# Molecular recognition of a fish erythropoietin by a minibinder

The surface that this binder covers on erythropoietin from Clupeocephala, a large group of bony fishes, is built from helices and neighboring loops. Hydrophobic side chains lie at its center, with basic and acidic residues around them. The 94-residue minibinder meets it mainly through its third and fourth helices.

Target sequence: MLQKTGRGLLALLLIVLEWTRPGLPTPLRPICDLRVLDHFIKEARDAEVAMKSCREGCSLSDSVTVPQTTVDFDVWEKKNALEQAQEVQSGLWLLQQALSLLRTSVTNTAMHSHIDNSIRNLLSINAVLRSLNIQEYTPPASTAGLEGTWRVSSATDLLQVHVNFLRGKVRLLLLDAQACQQDVS

Starting binder: MSEKSPEERELLEEAAEKIEHLARVYAASGRAEEGIEEIEEAFEELEERLRERGIEEAAERASALGVRFPALFEIAVENGNIEGFIRRLRRRLQ

Here is the predicted structure of the unmutated complex.
């Protein structure tokens, strides 16, 4: 207690230098280090590759709604931070619903771990977004009629959309996150 | 940094021209991975040249941009939007 005042300040300084104090200009290094997202992208790609090789038990039982994956920087930059986060979180929710249907549709047990990993990784991305103090997204009651979405009916196309959404808009949101930018203007 | 020295402006412009050229060449040739590495190296060179001149605030910005812009280039190639990448690059190196 008595000597810990000085040690507490040193511990806080070390934590601040690395990643933990909210509101400091220093970026949160583990959250802002995209290697975790890169790993999730690799696992999504592995799932897509495995699905392309699957000959039996790998059908999607119904078409699913997926987000648009294309990135237009001019359009993106005109959105405020809330709109950017909402777009990404909406897409993550759509992919979570779609992958959950895929999981119940696929009978090939070798694919189950790939799909389960992908679902778990989407939950981890949501946790990262919460730690960046991005406003929580309230999902709609259904996927029907959502703007900026489209439908796919093949498992391979779904997994390709999943890869492309992580590589594009999720990565862009994290690159542009205010807590992650080091701009010494 | 509202007013840049002529030396800093020259270094930033040289880097912007080099990186723009790299982005167009590697996107057009389908060699994005090599382009990512070349763009990373170009930002490292800019940072080093700025530090050699004592322009530390600009060097810090170049360091931060060197983390982000190679990833933005990859996104731009995947989406066929190199002109958007270049506009963003030029804005940040002004």
């Amino acid at each position: 207690m008595l000597q810990k005042t000085g040690r507490g300040l040193l511990a806080l300084l070390l934590i601040v230098l690395e990643w933990t104090r909210p509101g400091l200009p220093t970026p949160l290094r583990p959250i802002c280090d995209l290697r975790v997202l890169d790993h999730f992208i690799k696992e999504a790609r592995d799932a897509e590759v495995a699905m392309k090789s699957c000959r039996e038990g790998c059908s999607l039982s119904d078409s699913v709604t997926v987000p648009q994956t294309t990135v237009d920087f001019d359009v993106w930059e005109k959105k405020n931070a809330l709109e950017q986060a909402q777009e990404v979180q909406s897409g993550l929710w759509l992919l979570q619903q779609a992958l959950s249907l895929l999981r119940t549709s696929v009978t090939n047990t070798a694919m189950h771990s790939h799909i389960d990993n992908s679902i778990r990784n989407l939950l981890s991305i949501n946790a990262v977004l919460r730690s960046l103090n991005i406003q929580e997204y309230t999902p709609p009651a259904s996927t029907a009629g959502l703007e900026g979405t489209w439908r796919v009916s093949s498992a391979t196309d779904l997994l390709q959309v999943h890869v492309n959404f992580l590589r594009g808009k999720v990565r862009l949101l994290l690159l542009d996150a205010q807590a992650c930018q080091q701009d010494v203007s | 940094m509202s007013e840049k020295s002529p030396e800093e402006r020259e270094l930033l412009e040289e880097a912007a021209e080099k990186i723009e050229h790299l982005a167009r060449v590697y996107a057009a040739s389908g060699r994005a991975e090599e382009g990512i590495e070349e763009i990373e190296e170009a930002f490292e060179e800019l940072e080093e040249r700025l530090r050699e001149r004592g322009i530390e605030e600009a060097a810090e910005r170049a360091s931060a941009l060197g983390v982000r812009f190679p990833a933005l280039f990859e996104i731009a190639v995947e989406n066929g939007n190199i002109e958007g990448f270049i506009r963003r690059l030029r804005r940040r190196l002004q």

All structures and outcomes here are computed, and none has been tested by experiment. Each mutant is made from the running best and compared with it.

## Charge pairs and the hydrophobic center

The predicted affinity annotation for E74→K is a steep decline from the running best, here the starting design. Binder E74, on helix 3, forms a salt bridge with target R171, whereas the lysine mutant has no reliably modelled binding mode. Replacing an attraction with two facing positive charges is the likely cause.

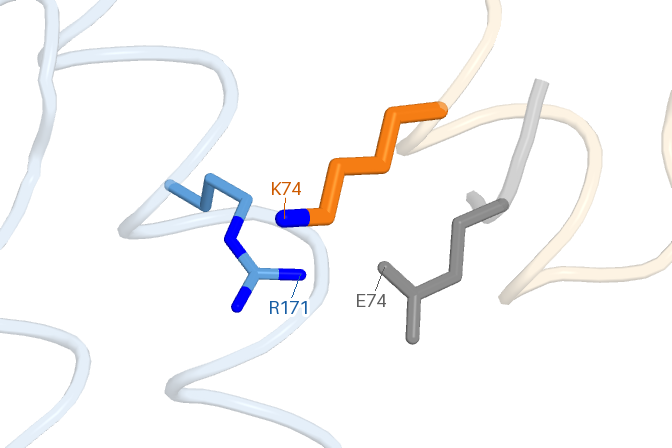
E74→K beside target R171, with the old side chain in gray, the new one in orange and the target in blue. Each close-up shows one of several predicted models, with close polar atoms joined by dashes; the text follows the consensus of the predictions, so the two can differ.

If I75→V is engineered into the binder, the target is expected to find it a far looser partner. Binder I75, on helix 3, nestles among target V71, F73, R171 and L172. Valine is only one carbon smaller, yet the mutant cannot be placed with confidence, which suggests that this site needs isoleucine's full reach.

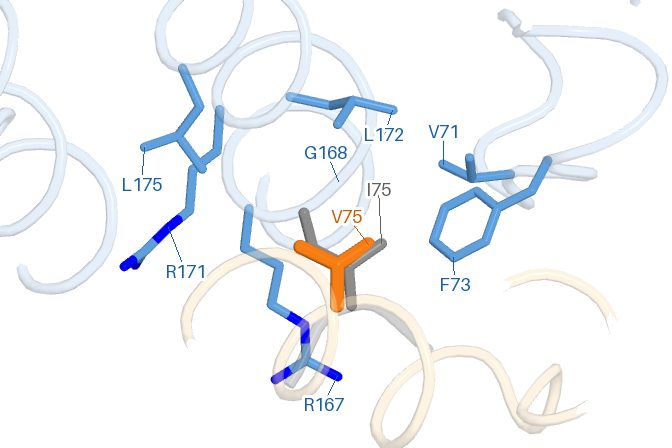
I75→V among target V71, F73, R167, G168, R171, L172 and L175.

Within the binder, R87→N greatly decreases predicted affinity. R87 extends from helix 4 to pair with target D74. Asparagine is shorter and neutral, so it presumably cannot replace that salt bridge, and the mutant's placement becomes uncertain.

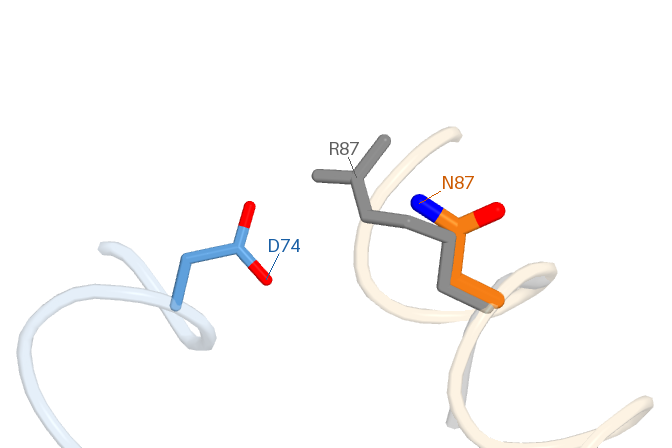
R87→N near target D74, with the mutant laid onto the earlier design's pose.

A76→S yields a binder predicted to grip much less firmly. The methyl group of binder A76, on helix 3, rests against target F73, while serine gives no dependable model of the complex. A hydroxyl may be costly to bury beside an aromatic ring. None of these mutations is kept.

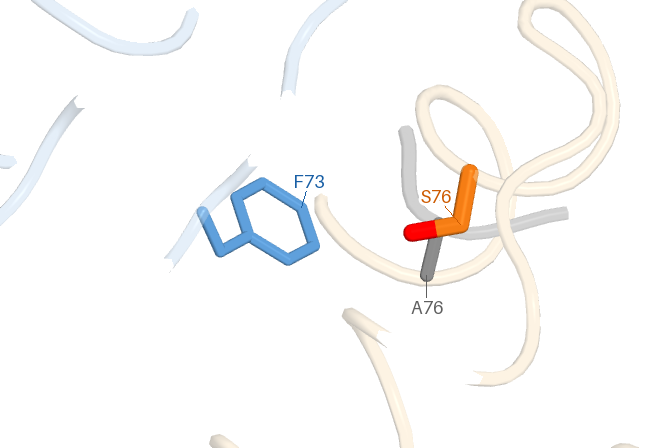
A76→S next to target F73.

## Along helix 3 and into the loop

For E57→R/A71→N, the computed affinity shows an improvement over the running best. Both positions lie on helix 3. Binder E57 has no lasting contact with the target, and arginine only brushes target S185. Binder A71 touches target L175, while the larger asparagine also reaches L34 and R171. That broader fit may help, but neither mutation is tested alone, so the credit cannot be assigned. Both are carried forward.

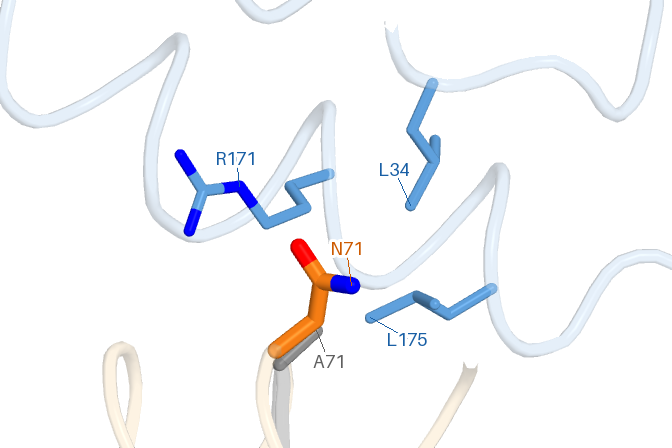
A71→N with target L34, R171 and L175.

With N79→F, the target is expected to find the binder a tighter partner. Binder N79, at the end of helix 3, touches target T70 and V71 and hydrogen-bonds to the V71 backbone. Phenylalanine gives up that bond but extends the contact to target T69, N164, R167 and G168. Elsewhere, binder F85 settles against target F73, and binder N71 leaves target R171. A broad ring spanning the target's loop and helix seems worth more than the hydrogen bond. This mutant becomes the running best.

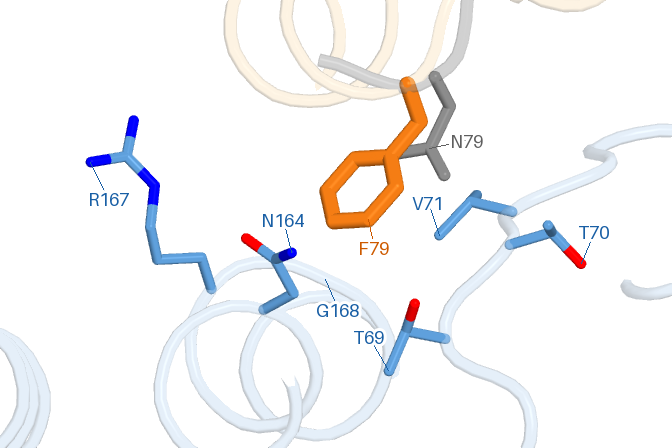
N79→F among target T69, T70, V71, N164, R167 and G168.

The E78→L change leaves predicted affinity about where it was. Binder E78, on helix 3, both lies against target R167 and forms a salt bridge with it. Leucine keeps only the nonpolar contact, and binder F79 loses touch with R167. The charge pair appears dispensable here, but with nothing gained, E78 stays.

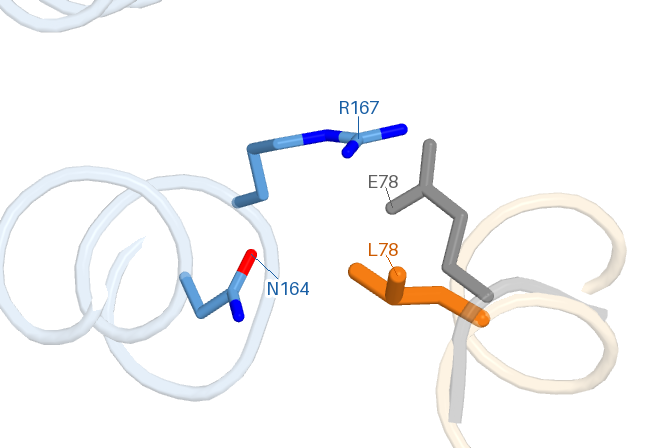
E78→L near target N164 and R167.

N81→L gives a binder modelled to hold the target less firmly. From the loop between helices 3 and 4, binder N81 hydrogen-bonds to the backbone of target V71. Leucine instead leans on target V71 and F73, while binder I75 loses its contact with V71. Nonpolar packing seems a poor substitute for a polar link to the backbone, and the mutation is dropped.

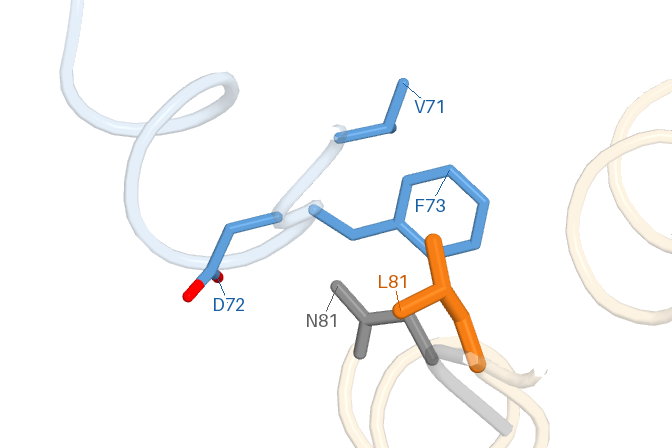
N81→L beside target V71, D72 and F73.

The predicted affinity of R61→K/E78→V shows no real departure from the running best. On helix 3, binder R61 lies against target V184, whereas lysine only grazes D183. Valine at 78, like leucine, touches target R167 without a salt bridge. Binder F79 again loses R167, and binder N81 loses its backbone bond, so that bond is apparently not always essential. Neither mutation is adopted.

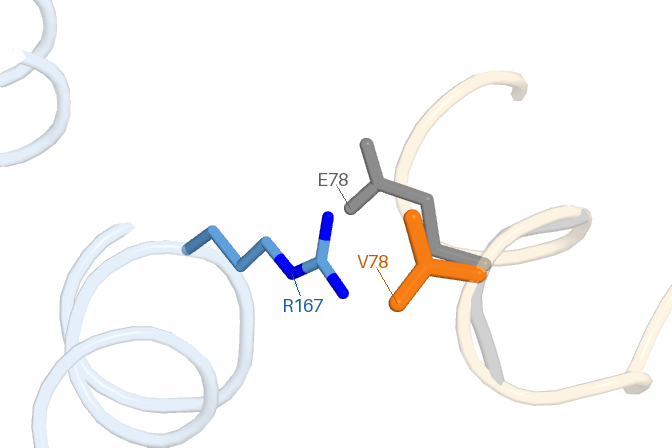
E78→V against target R167.

If F79→D is introduced, the target is expected to find a much looser partner. Aspartate restores the hydrogen bond to the target V71 backbone and still touches T70 and V71, but abandons T69, N164, R167 and G168. Binder N71 gains a hydrogen bond to target R171, and binder I75 shifts toward G168. However, I75 loses target R171 and L172, and binder L72 loses L175. A small charged group probably cannot fill the ring's space, and F79 remains.

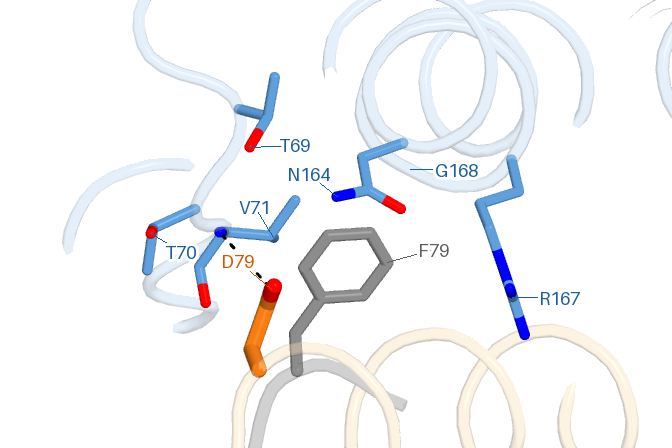
F79→D among target T69, T70, V71, N164, R167 and G168.

## The acidic flank and the approach of helix 4

Within the binder, R68→E decreases predicted affinity. R68, on helix 3, lies against target Q181. Glutamate loses that contact and sits close to target D176, where repulsion between the carboxylates plausibly explains the decline. The arginine is retained.

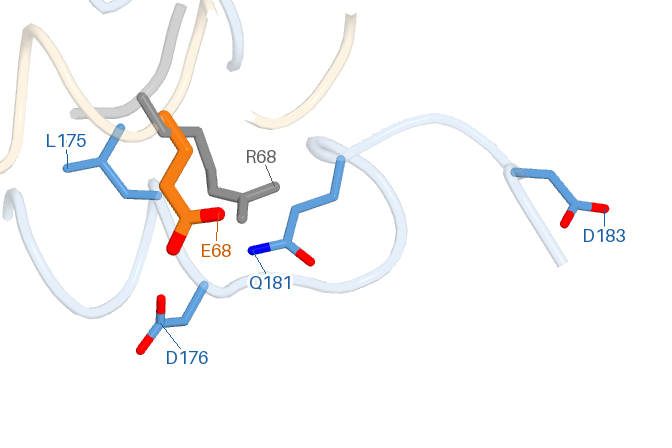
R68→E near target L175, D176, Q181 and D183.

G84→W yields a binder predicted to grip far less firmly. Binder G84, on helix 4, only skims target F73 and D74. Tryptophan presses on target F73, E77 and L172 and hydrogen-bonds to E77, while binder F79 also meets F73. Yet binder L72 and A76 lose target F73, and binder I75 loses V71. The bulky ring appears to pry apart the existing core, so it is not kept.

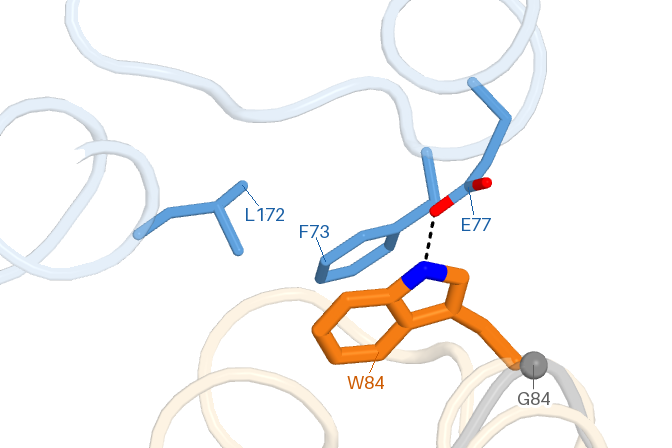
G84→W with target F73, E77 and L172, with the old binder laid onto the new pose.

For E74→Q/G84→F, the computed affinity falls far below that of the running best. Glutamine trades the salt bridge to target R171 for a glancing touch. Phenylalanine at 84 meets target F73, E77 and L172, and binder L72, I75 and A76 lose the same contacts as with tryptophan. Crowding and the missing charge may both contribute, though this mutant cannot separate them. Both mutations are discarded.

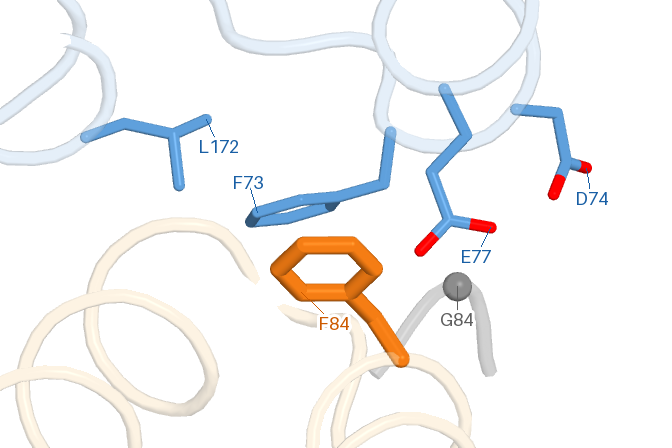
G84→F among target F73, D74, E77 and L172.

With R91→E, the target is expected to find the binder a looser partner. In the running best, R91 on helix 4 forms salt bridges with target D74 and E77. Glutamate instead puts a negative charge near E77, while binder L72 loses target L175 and binder F85 loses F73. Repulsion at the edge may thus unsettle the center, and R91 stays.

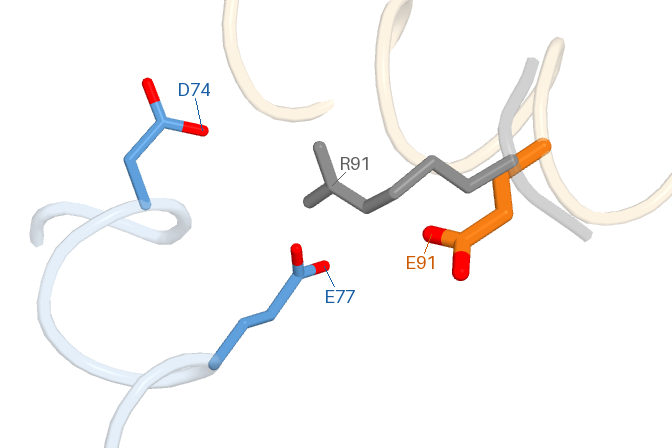
R91→E facing target D74 and E77.

## Beside the target's loop

The F79→S change sharply decreases predicted affinity. Of the phenylalanine's partners, serine retains only target V71. Binder R61, R68 and N71 find new contacts with target D183, the C180 backbone and R171, respectively. Meanwhile binder L72 slips off target F73, E78 stops packing against R167, and N81 loses its backbone bond. Like asparagine and aspartate, serine seems too small and polar to match the ring, which is kept.

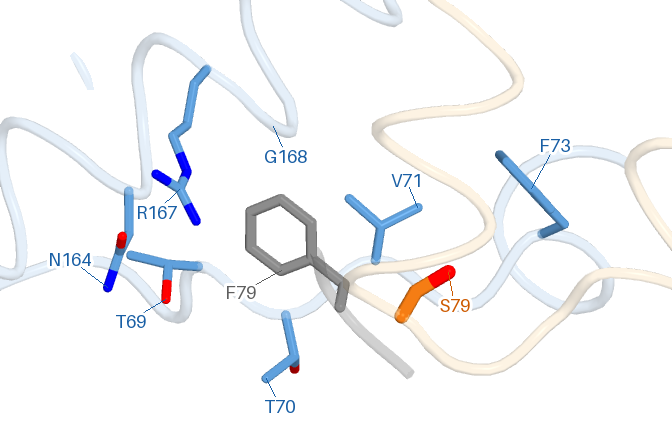
F79→S among target T69, T70, V71, F73, N164, R167 and G168.

N81→D produces a binder predicted to grip the target more firmly. The loop residue exchanges its hydrogen bond to the target V71 backbone for one to the F73 backbone, and also lies against F73. It comes close to the like-charged target D72, so charge pairing does not explain the gain. A carboxylate is a good acceptor for a backbone NH, an interaction unavailable to leucine's side chain, and this may outweigh the repulsion. The mutation is carried forward.

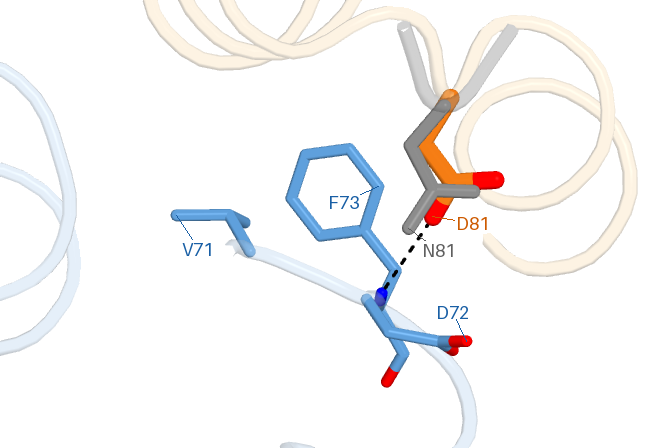
N81→D beside target V71, D72 and F73.

## The interface as a whole

The best design overall carries E57→R/A71→N/N79→F/N81→D. Its interface is modelled with confidence, and its predicted binding is far better than that of the starting design.

Final binder: MSEKSPEERELLEEAAEKIEHLARVYAASGRAEEGIEEIEEAFEELEERLRERGIERAAERASALGVRFPNLFEIAVEFGDIEGFIRRLRRRLQ

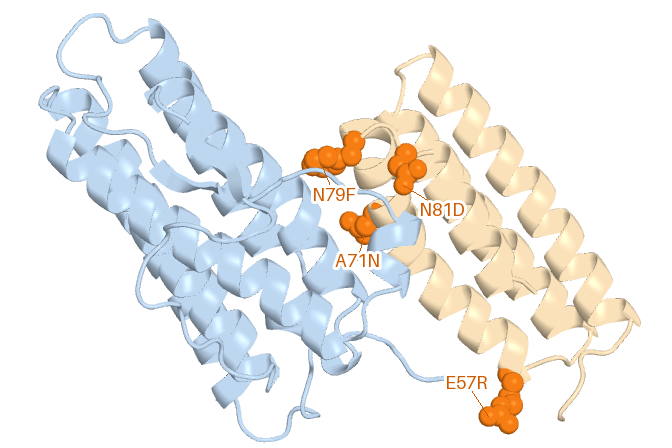
The final complex, with the target in pale blue, the binder in pale orange and the side chains that differ from the start as orange spheres.

The predictions favor a closely fitted nonpolar center, with binder L72, I75, A76 and F85 gathered around target F73. Isoleucine is preferred to valine at 75, and alanine to serine at 76. Position 79 does best with a large aromatic ring lying across target V71, R167 and G168, while loop position 81 favors aspartate bonded to the target's backbone. N71 and R57 are supported only as a pair.

Around that center, the predictions favor complementary charges: binder E74 opposite target R171, and binder R68, R87 and R91 facing target D176, D74 and E77, respectively. Binder R88 also pairs with target E77 and D176, though it is never varied, and position 78 tolerates leucine or valine. The changes to avoid are charge reversals at 68, 74 and 91, loss of the arginine at 87, small polar residues at 79, leucine at 81, and bulky rings at 84, where glycine appears to leave room for the core to close.